The target is a ubiquinol-cytochrome C chaperone from Sphingomonadaceae, possibly just one domain of it.

Target sequence: MRSIMAMVRPRRNDSAALYAALVAEARQRGWYLDGGVPDTLDGRFSVLSTVVAIAILRLESGGEEAVRSSVSLTESFIADMDVQMREEGFSDTSLGKQVRHMVGALATKVDRWRTTIAADGSWDESVAASIERGDHATEASSTFAAESLRRLHESLGGASDAAVIAGKFR

Starting minibinder: MDPSYREALEIMKESADAEEALRRLEEAARRNPDFGRSFTRLYFESLLLLFDLEEAGEAEGLAPYDFADLAEVFQYVLDRRRRRR

This is the structural model for those sequences.
Amino acid sequence: MRSIMAMVRPRRNDSAALYAALVAEARQRGWYLDGGVPDTLDGRFSVLSTVVAIAILRLESGGEEAVRSSVSLTESFIADMDVQMREEGFSDTSLGKQVRHMVGALATKVDRWRTTIAADGSWDESVAASIERGDHATEASSTFAAESLRRLHESLGGASDAAVIAGKFR
Amino acid sequence: MDPSYREALEIMKESADAEEALRRLEEAARRNPDFGRSFTRLYFESLLLLFDLEEAGEAEGLAPYDFADLAEVFQYVLDRRRRRR
Repeated sequence: MRSIMAMVRPRRNDSAALYAALVAEARQRGWYLDGGVPDTLDGRFSVLSTVVAIAILRLESGGEEAVRSSVSLTESFIADMDVQMREEGFSDTSLGKQVRHMVGALATKVDRWRTTIAADGSWDESVAASIERGDHATEASSTFAAESLRRLHESLGGASDAAVIAGKFR
Repeated sequence: MDPSYREALEIMKESADAEEALRRLEEAARRNPDFGRSFTRLYFESLLLLFDLEEAGEAEGLAPYDFADLAEVFQYVLDRRRRRR
């Protein structure tokens, strides 16, 4: 049974601006033109979930407000995935399984990129594991994707917790 | 086991309700810079387990997306793990 506090406490979606900024990043045409990502549901998901994972990692290294915002960001991601799957025609019976898969993929990416960002290693393997490659992809496509994610990581790291939460990190 | 992760687990076990758990998790985050990593790990593991419980028909009445509800899910999951040891 849901607790009275959960029912009374107003939900705060203080990561809505952040999520919108991350969606805007994932929609940059460069991913699909220069990054070699197919402009399909799977391709778009691979970019968005990777971008969100890097933002979650930024928030988890911040103060208490940033950590709380990572939950709200994840909730925004889940809500958006639910809407997109319904628009793709998934039934209520298959929707939960698909959303569970997407959340699992996000969690896996958070773990992978935590290691990648912390290590003095190449990002190439993590890009290959995280970002979908289309038939038009070249060797330069992986370099473009790695550079784009590095710029995002640096922008997030260079902004205050408050700026990140407000979506003001580029 | 990561000490920050252990602290988060103890908060979930000891709290009487979601309000107390939330307050204590926020306090732990304030004083421990590693707590965020441990919280994220705990959050995703519990969220995925909630989805698995839903599939098995064992999570009626819980909403996996509400932080307060998630604290209750953490407690439920921890209690089940202890019974299985």

All structures and binding effects here are computed, not measured.

## Variant 1

Problem: The starting design is the first template. Its L48 contacts target R100, V103 and G104. Any binding penalty from L to M at position 48?

Solution: None predicted, and no bonus either. The pose shifts, and methionine keeps R100 and G104 but loses V103. Another flexible hydrophobic side chain apparently suffices. The template stays.

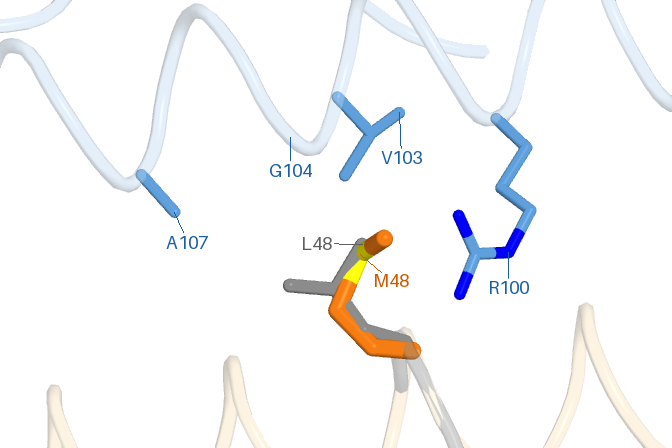
L to M at position 48 (old side chain gray, new orange) beside target R100, V103 and G104 (blue). In every panel, a dashed line is a polar contact in that particular model; the text follows the consensus of the predictions, so the two can differ.

## Variant 2

Problem: Binder F44 nestles among target I56, T74, V103, L106, A107 and V110. Would F to V at position 44 leave binding unaffected?

Solution: No, predicted binding drops sharply. No reliable pose emerges, but valine is probably too small to fill this largely hydrophobic pocket. F44 stays.

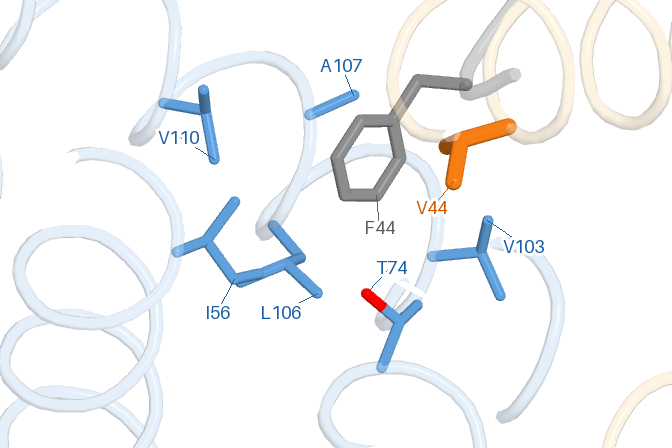
F to V at position 44, with target I56, V103 and L106.

## Variant 3

Problem: Neither binder A18 nor L70 consistently touches the target. Keep, cut or indifferent: A to G at position 18 with L to G at position 70?

Solution: Keep; predicted binding improves greatly, and this becomes the template. The pose shifts, with G70 grazing target V71 and E75 and G18 still making no lasting contact. Removing bulk may let the binder settle differently, but neither mutation can be credited alone.

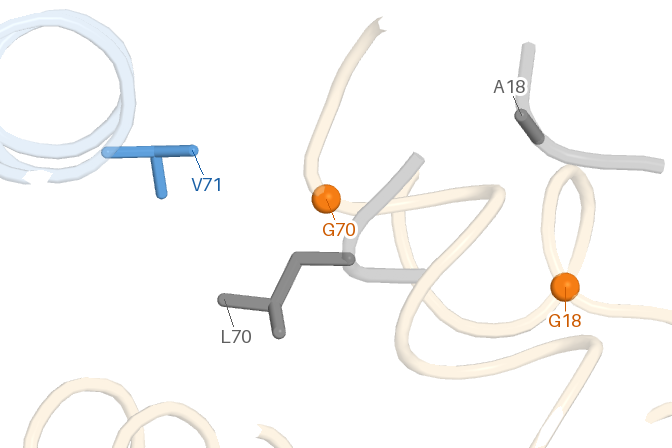
L to G at position 70 and A to G at position 18, with target V71.

## Variant 4

Problem: Binder E55 forms a salt bridge with target K97. Does E to D at position 55 compromise recognition?

Solution: No, predicted recognition is essentially unaffected. The shorter aspartate still touches K97 but loses the bridge, which therefore seems dispensable. The template stays.

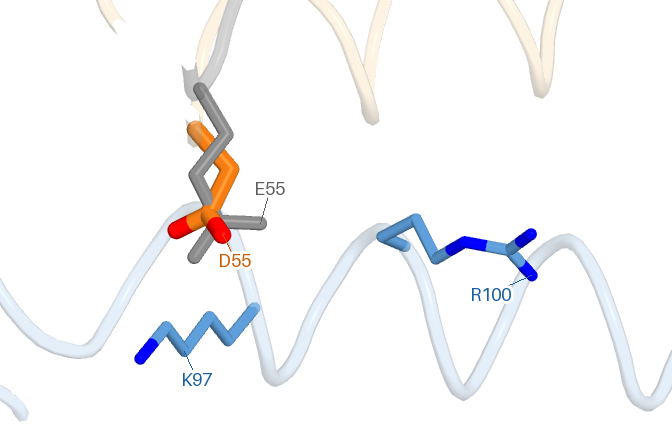
E to D at position 55, with target K97 and R100.

## Variant 5

Problem: Binder L47 rests against target I78 and V103. Any binding benefit from L to W at position 47?

Solution: None; it is a large predicted liability. Tryptophan keeps only I78 and the pose shifts. Binder F44 trades target I56 for V110, while binder Y43 and G70 gain hydrogen bonds to target E75. The bulky ring probably disturbs the fit of the neighboring anchor. L47 stays.

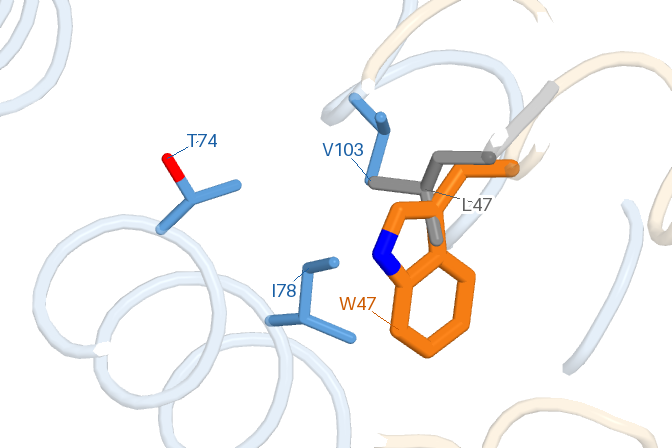
L to W at position 47, with target I78 and V103.

## Variant 6

Problem: Binder P64, in a loop, only brushes target R9. What is the expected affinity change for P to Y at position 64?

Solution: None to speak of. Tyrosine reaches target G96 and V99, and the binder's G70 backbone hydrogen-bonds to target E75. These added contacts bring no evident gain, so the template stays.

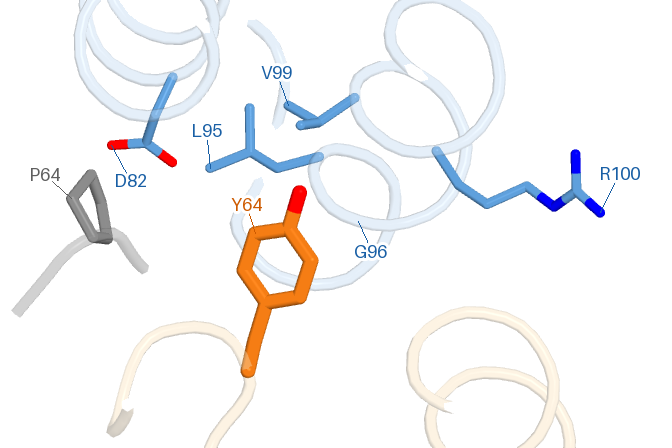
P to Y at position 64, with target G96 and V99.

## Variant 7

Problem: In this template, binder loop residue D66 has no stable target contact. Any binding penalty from D to R at position 66?

Solution: None; it is a predicted bonus, and the variant becomes the template. R66 makes a backbone hydrogen bond to target R11. Such a bond need not involve its side chain, so it does not explain why arginine helps.

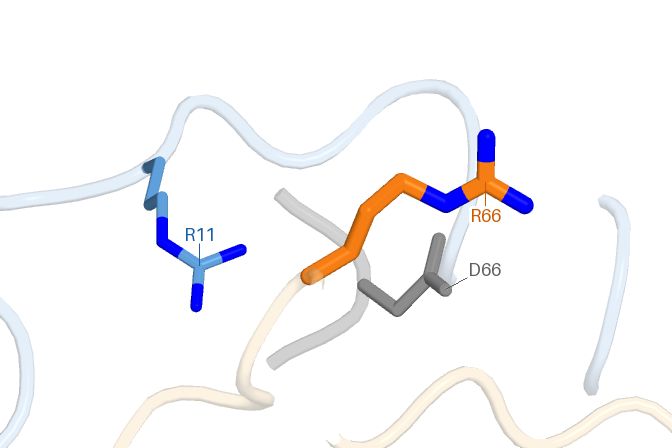
D to R at position 66, with target R11.

## Variant 8

Problem: Binder E26 forms a salt bridge with target R68 but also touches the like-charged E64. Would E to I at position 26 leave binding unaffected?

Solution: Yes, essentially unaffected in the prediction. Isoleucine touches both residues while giving up attraction and repulsion alike, losses that may cancel. The template stays.

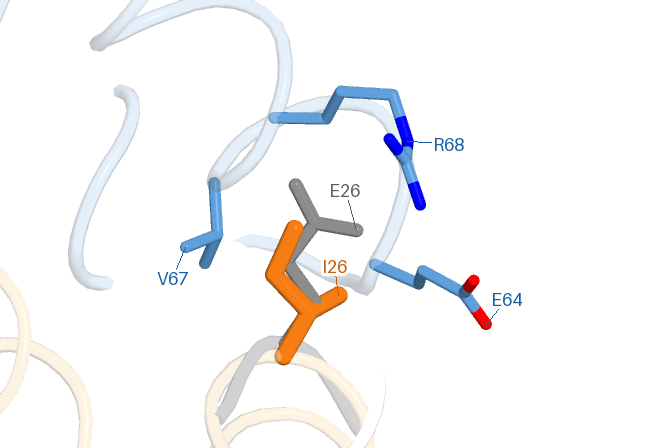
E to I at position 26, with target E64 and R68.

## Variant 9

Problem: Binder E55 now only skims target K97. Keep, cut or indifferent: E to D at position 55 on this template?

Solution: Indifferent; predicted binding is flat, and E55 stays. This time aspartate gains a salt bridge with K97. Neither losing nor gaining it matters much, perhaps because water weakens exposed charge pairs.

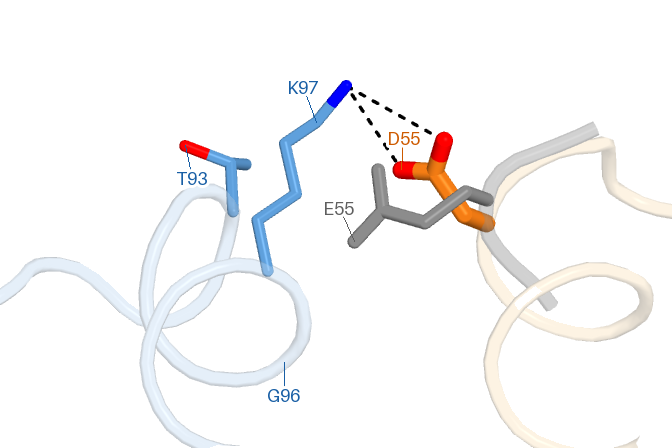
E to D at position 55, with target G96 and K97.

## Variant 10

Problem: Binder F44 contacts target I56, T74, V103, L106 and A107. Does F to Q at position 44 compromise recognition?

Solution: Yes, predicted recognition is severely compromised. Glutamine retains only A107. Together with valine's result, this suggests the pocket needs both bulk and hydrophobicity. F44 stays.

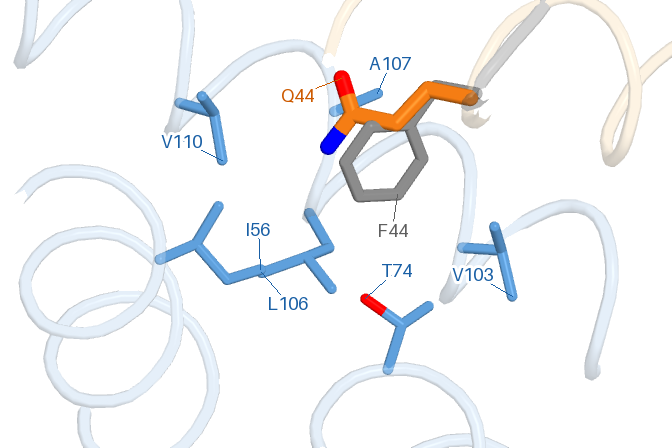
F to Q at position 44, with target I56, L106 and A107.

## Variant 11

Problem: Binder L48 lies against target R100, V103 and G104. Any binding benefit from L to Q at position 48?

Solution: None; the predicted loss is large. Glutamine scarcely reaches those three, and binder L47 loses target I78, although binder E55 gains a salt bridge with target R100. Since the similarly sized methionine is tolerated, polarity is the likely problem. L48 stays.

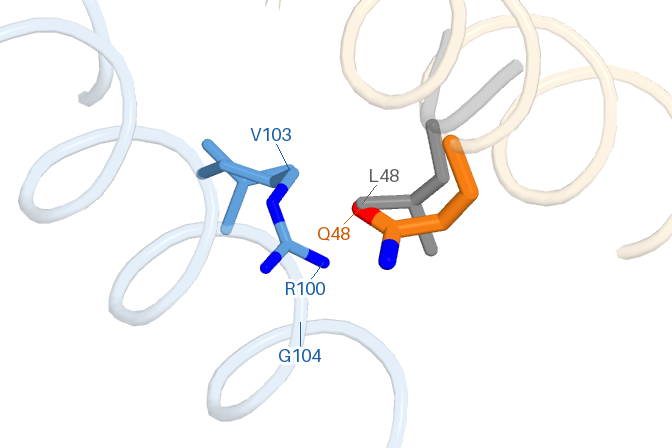
L to Q at position 48, with target R100, V103 and G104.

## Variant 12

Problem: Binder E26 touches target E64 and pairs with R68, while binder D69 grazes target E75. What is the expected affinity change for E to R at position 26 with D to E at position 69?

Solution: A decrease, so the template stays. R26 forms a salt bridge with target E65 but brings positive charge near R68; binder E69 still only grazes E75. Repulsion may contribute, though the two mutations' effects cannot be separated.

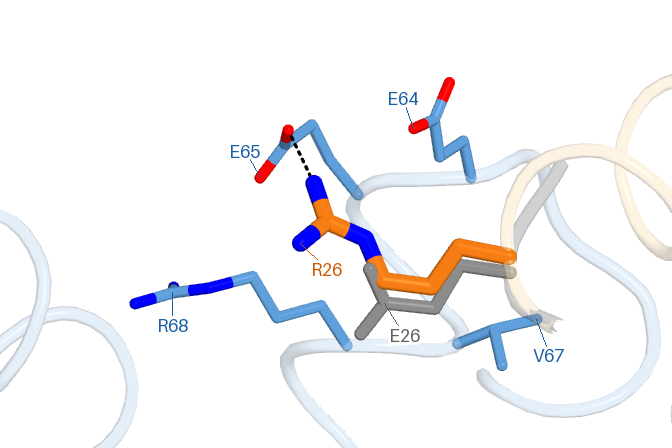
E to R at position 26, with target E64, E65 and R68.

## Variant 13

Problem: Binder E26 still sits against target E64 and R68. Any binding penalty from E to N at position 26?

Solution: No penalty or bonus is predicted. Asparagine touches only E64. Like isoleucine, it suggests that this position needs no charge. The template stays.

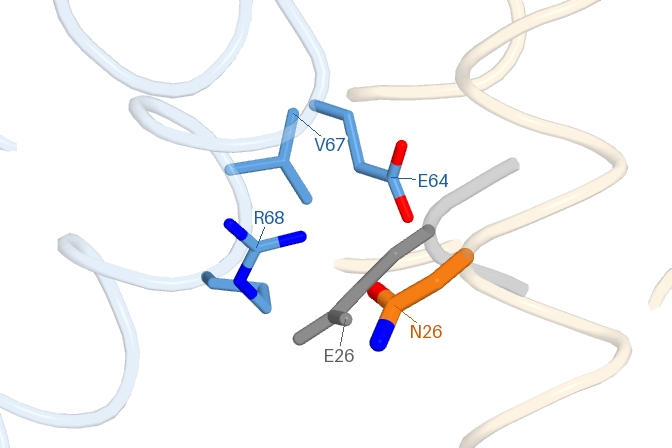
E to N at position 26, with target E64 and R68.

## Variant 14

Problem: Binder R66 and F67 both make backbone hydrogen bonds to target R11. Would R to Q at position 66 with F to W at position 67 leave binding unaffected?

Solution: No, predicted binding drops. Both bonds disappear; Q66 meets target R2, and W67 finds no consistent partner. The loop may sit less favorably, but either mutation could be responsible. The template stays.

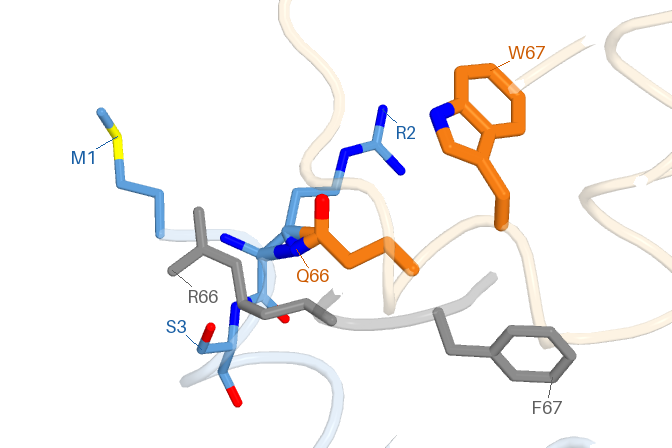
R to Q at position 66 and F to W at position 67, with target M1, R2 and S3.

## Variant 15

Problem: Binder loop residue Y65 leans on target D82. Keep, cut or indifferent: Y to A at position 65?

Solution: Keep; predicted binding improves, making this the template. Alanine has no lasting target contact, but the pose shifts and binder R66 gains target L95 and V99. Binder E26 and L47 lose their packing with target E64 and I78, respectively. Removing the ring plausibly makes room for R66.

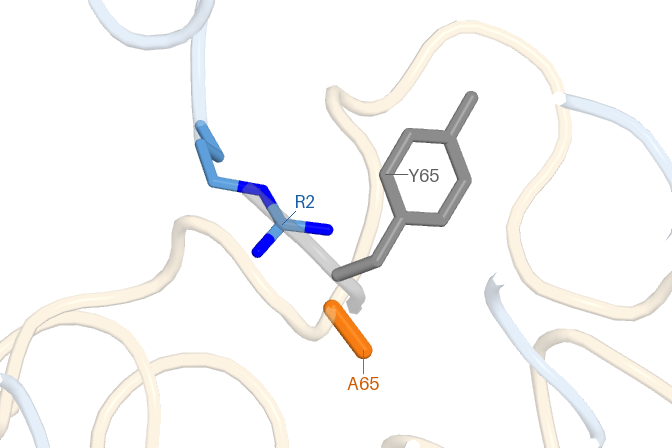
Y to A at position 65, with target R2.

## What the target wants

The best design overall is variant 15: MDPSYREALEIMKESADGEEALRRLEEAARRNPDFGRSFTRLYFESLLLLFDLEEAGEAEGLAPARFADGAEVFQYVLDRRRRRR

It carries G18, A65, R66 and G70, and is predicted to bind far better than the start, with a confidently modelled interface.

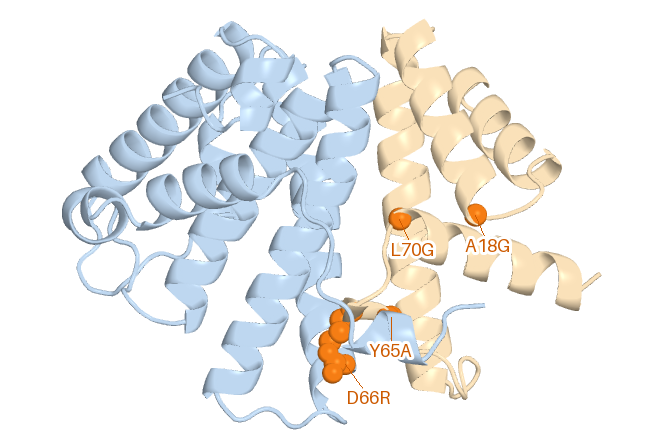
The final complex, with the target pale blue, the binder pale orange and mutated side chains as orange spheres.

The predictions favor a hydrophobic face on the binder's third helix. Position 44 wants a large nonpolar ring in the pocket around target I56, V103 and L106. Position 47 prefers leucine to tryptophan, and position 48 accepts leucine or methionine. Binder F39, Y43 and F51 extend this face, and binder R30, T40 and D52 pair with target E64, E60 and R100, respectively, though none of these is tested.

In and just after the binder's following loop, the predictions favor alanine at 65, arginine at 66 and glycine at 70, the last tested only alongside G18. In the final model, binder R66 forms salt bridges with target D82 and D92 despite nearby R86, and the G70 backbone hydrogen-bonds to target E75.

Swapping acids at binder position 55 or neutralizing 26 changes little. The predictions argue against a small or polar residue at 44, extra bulk at 47 and polarity at 48, and also against the pairs R26 with E69 and Q66 with W67.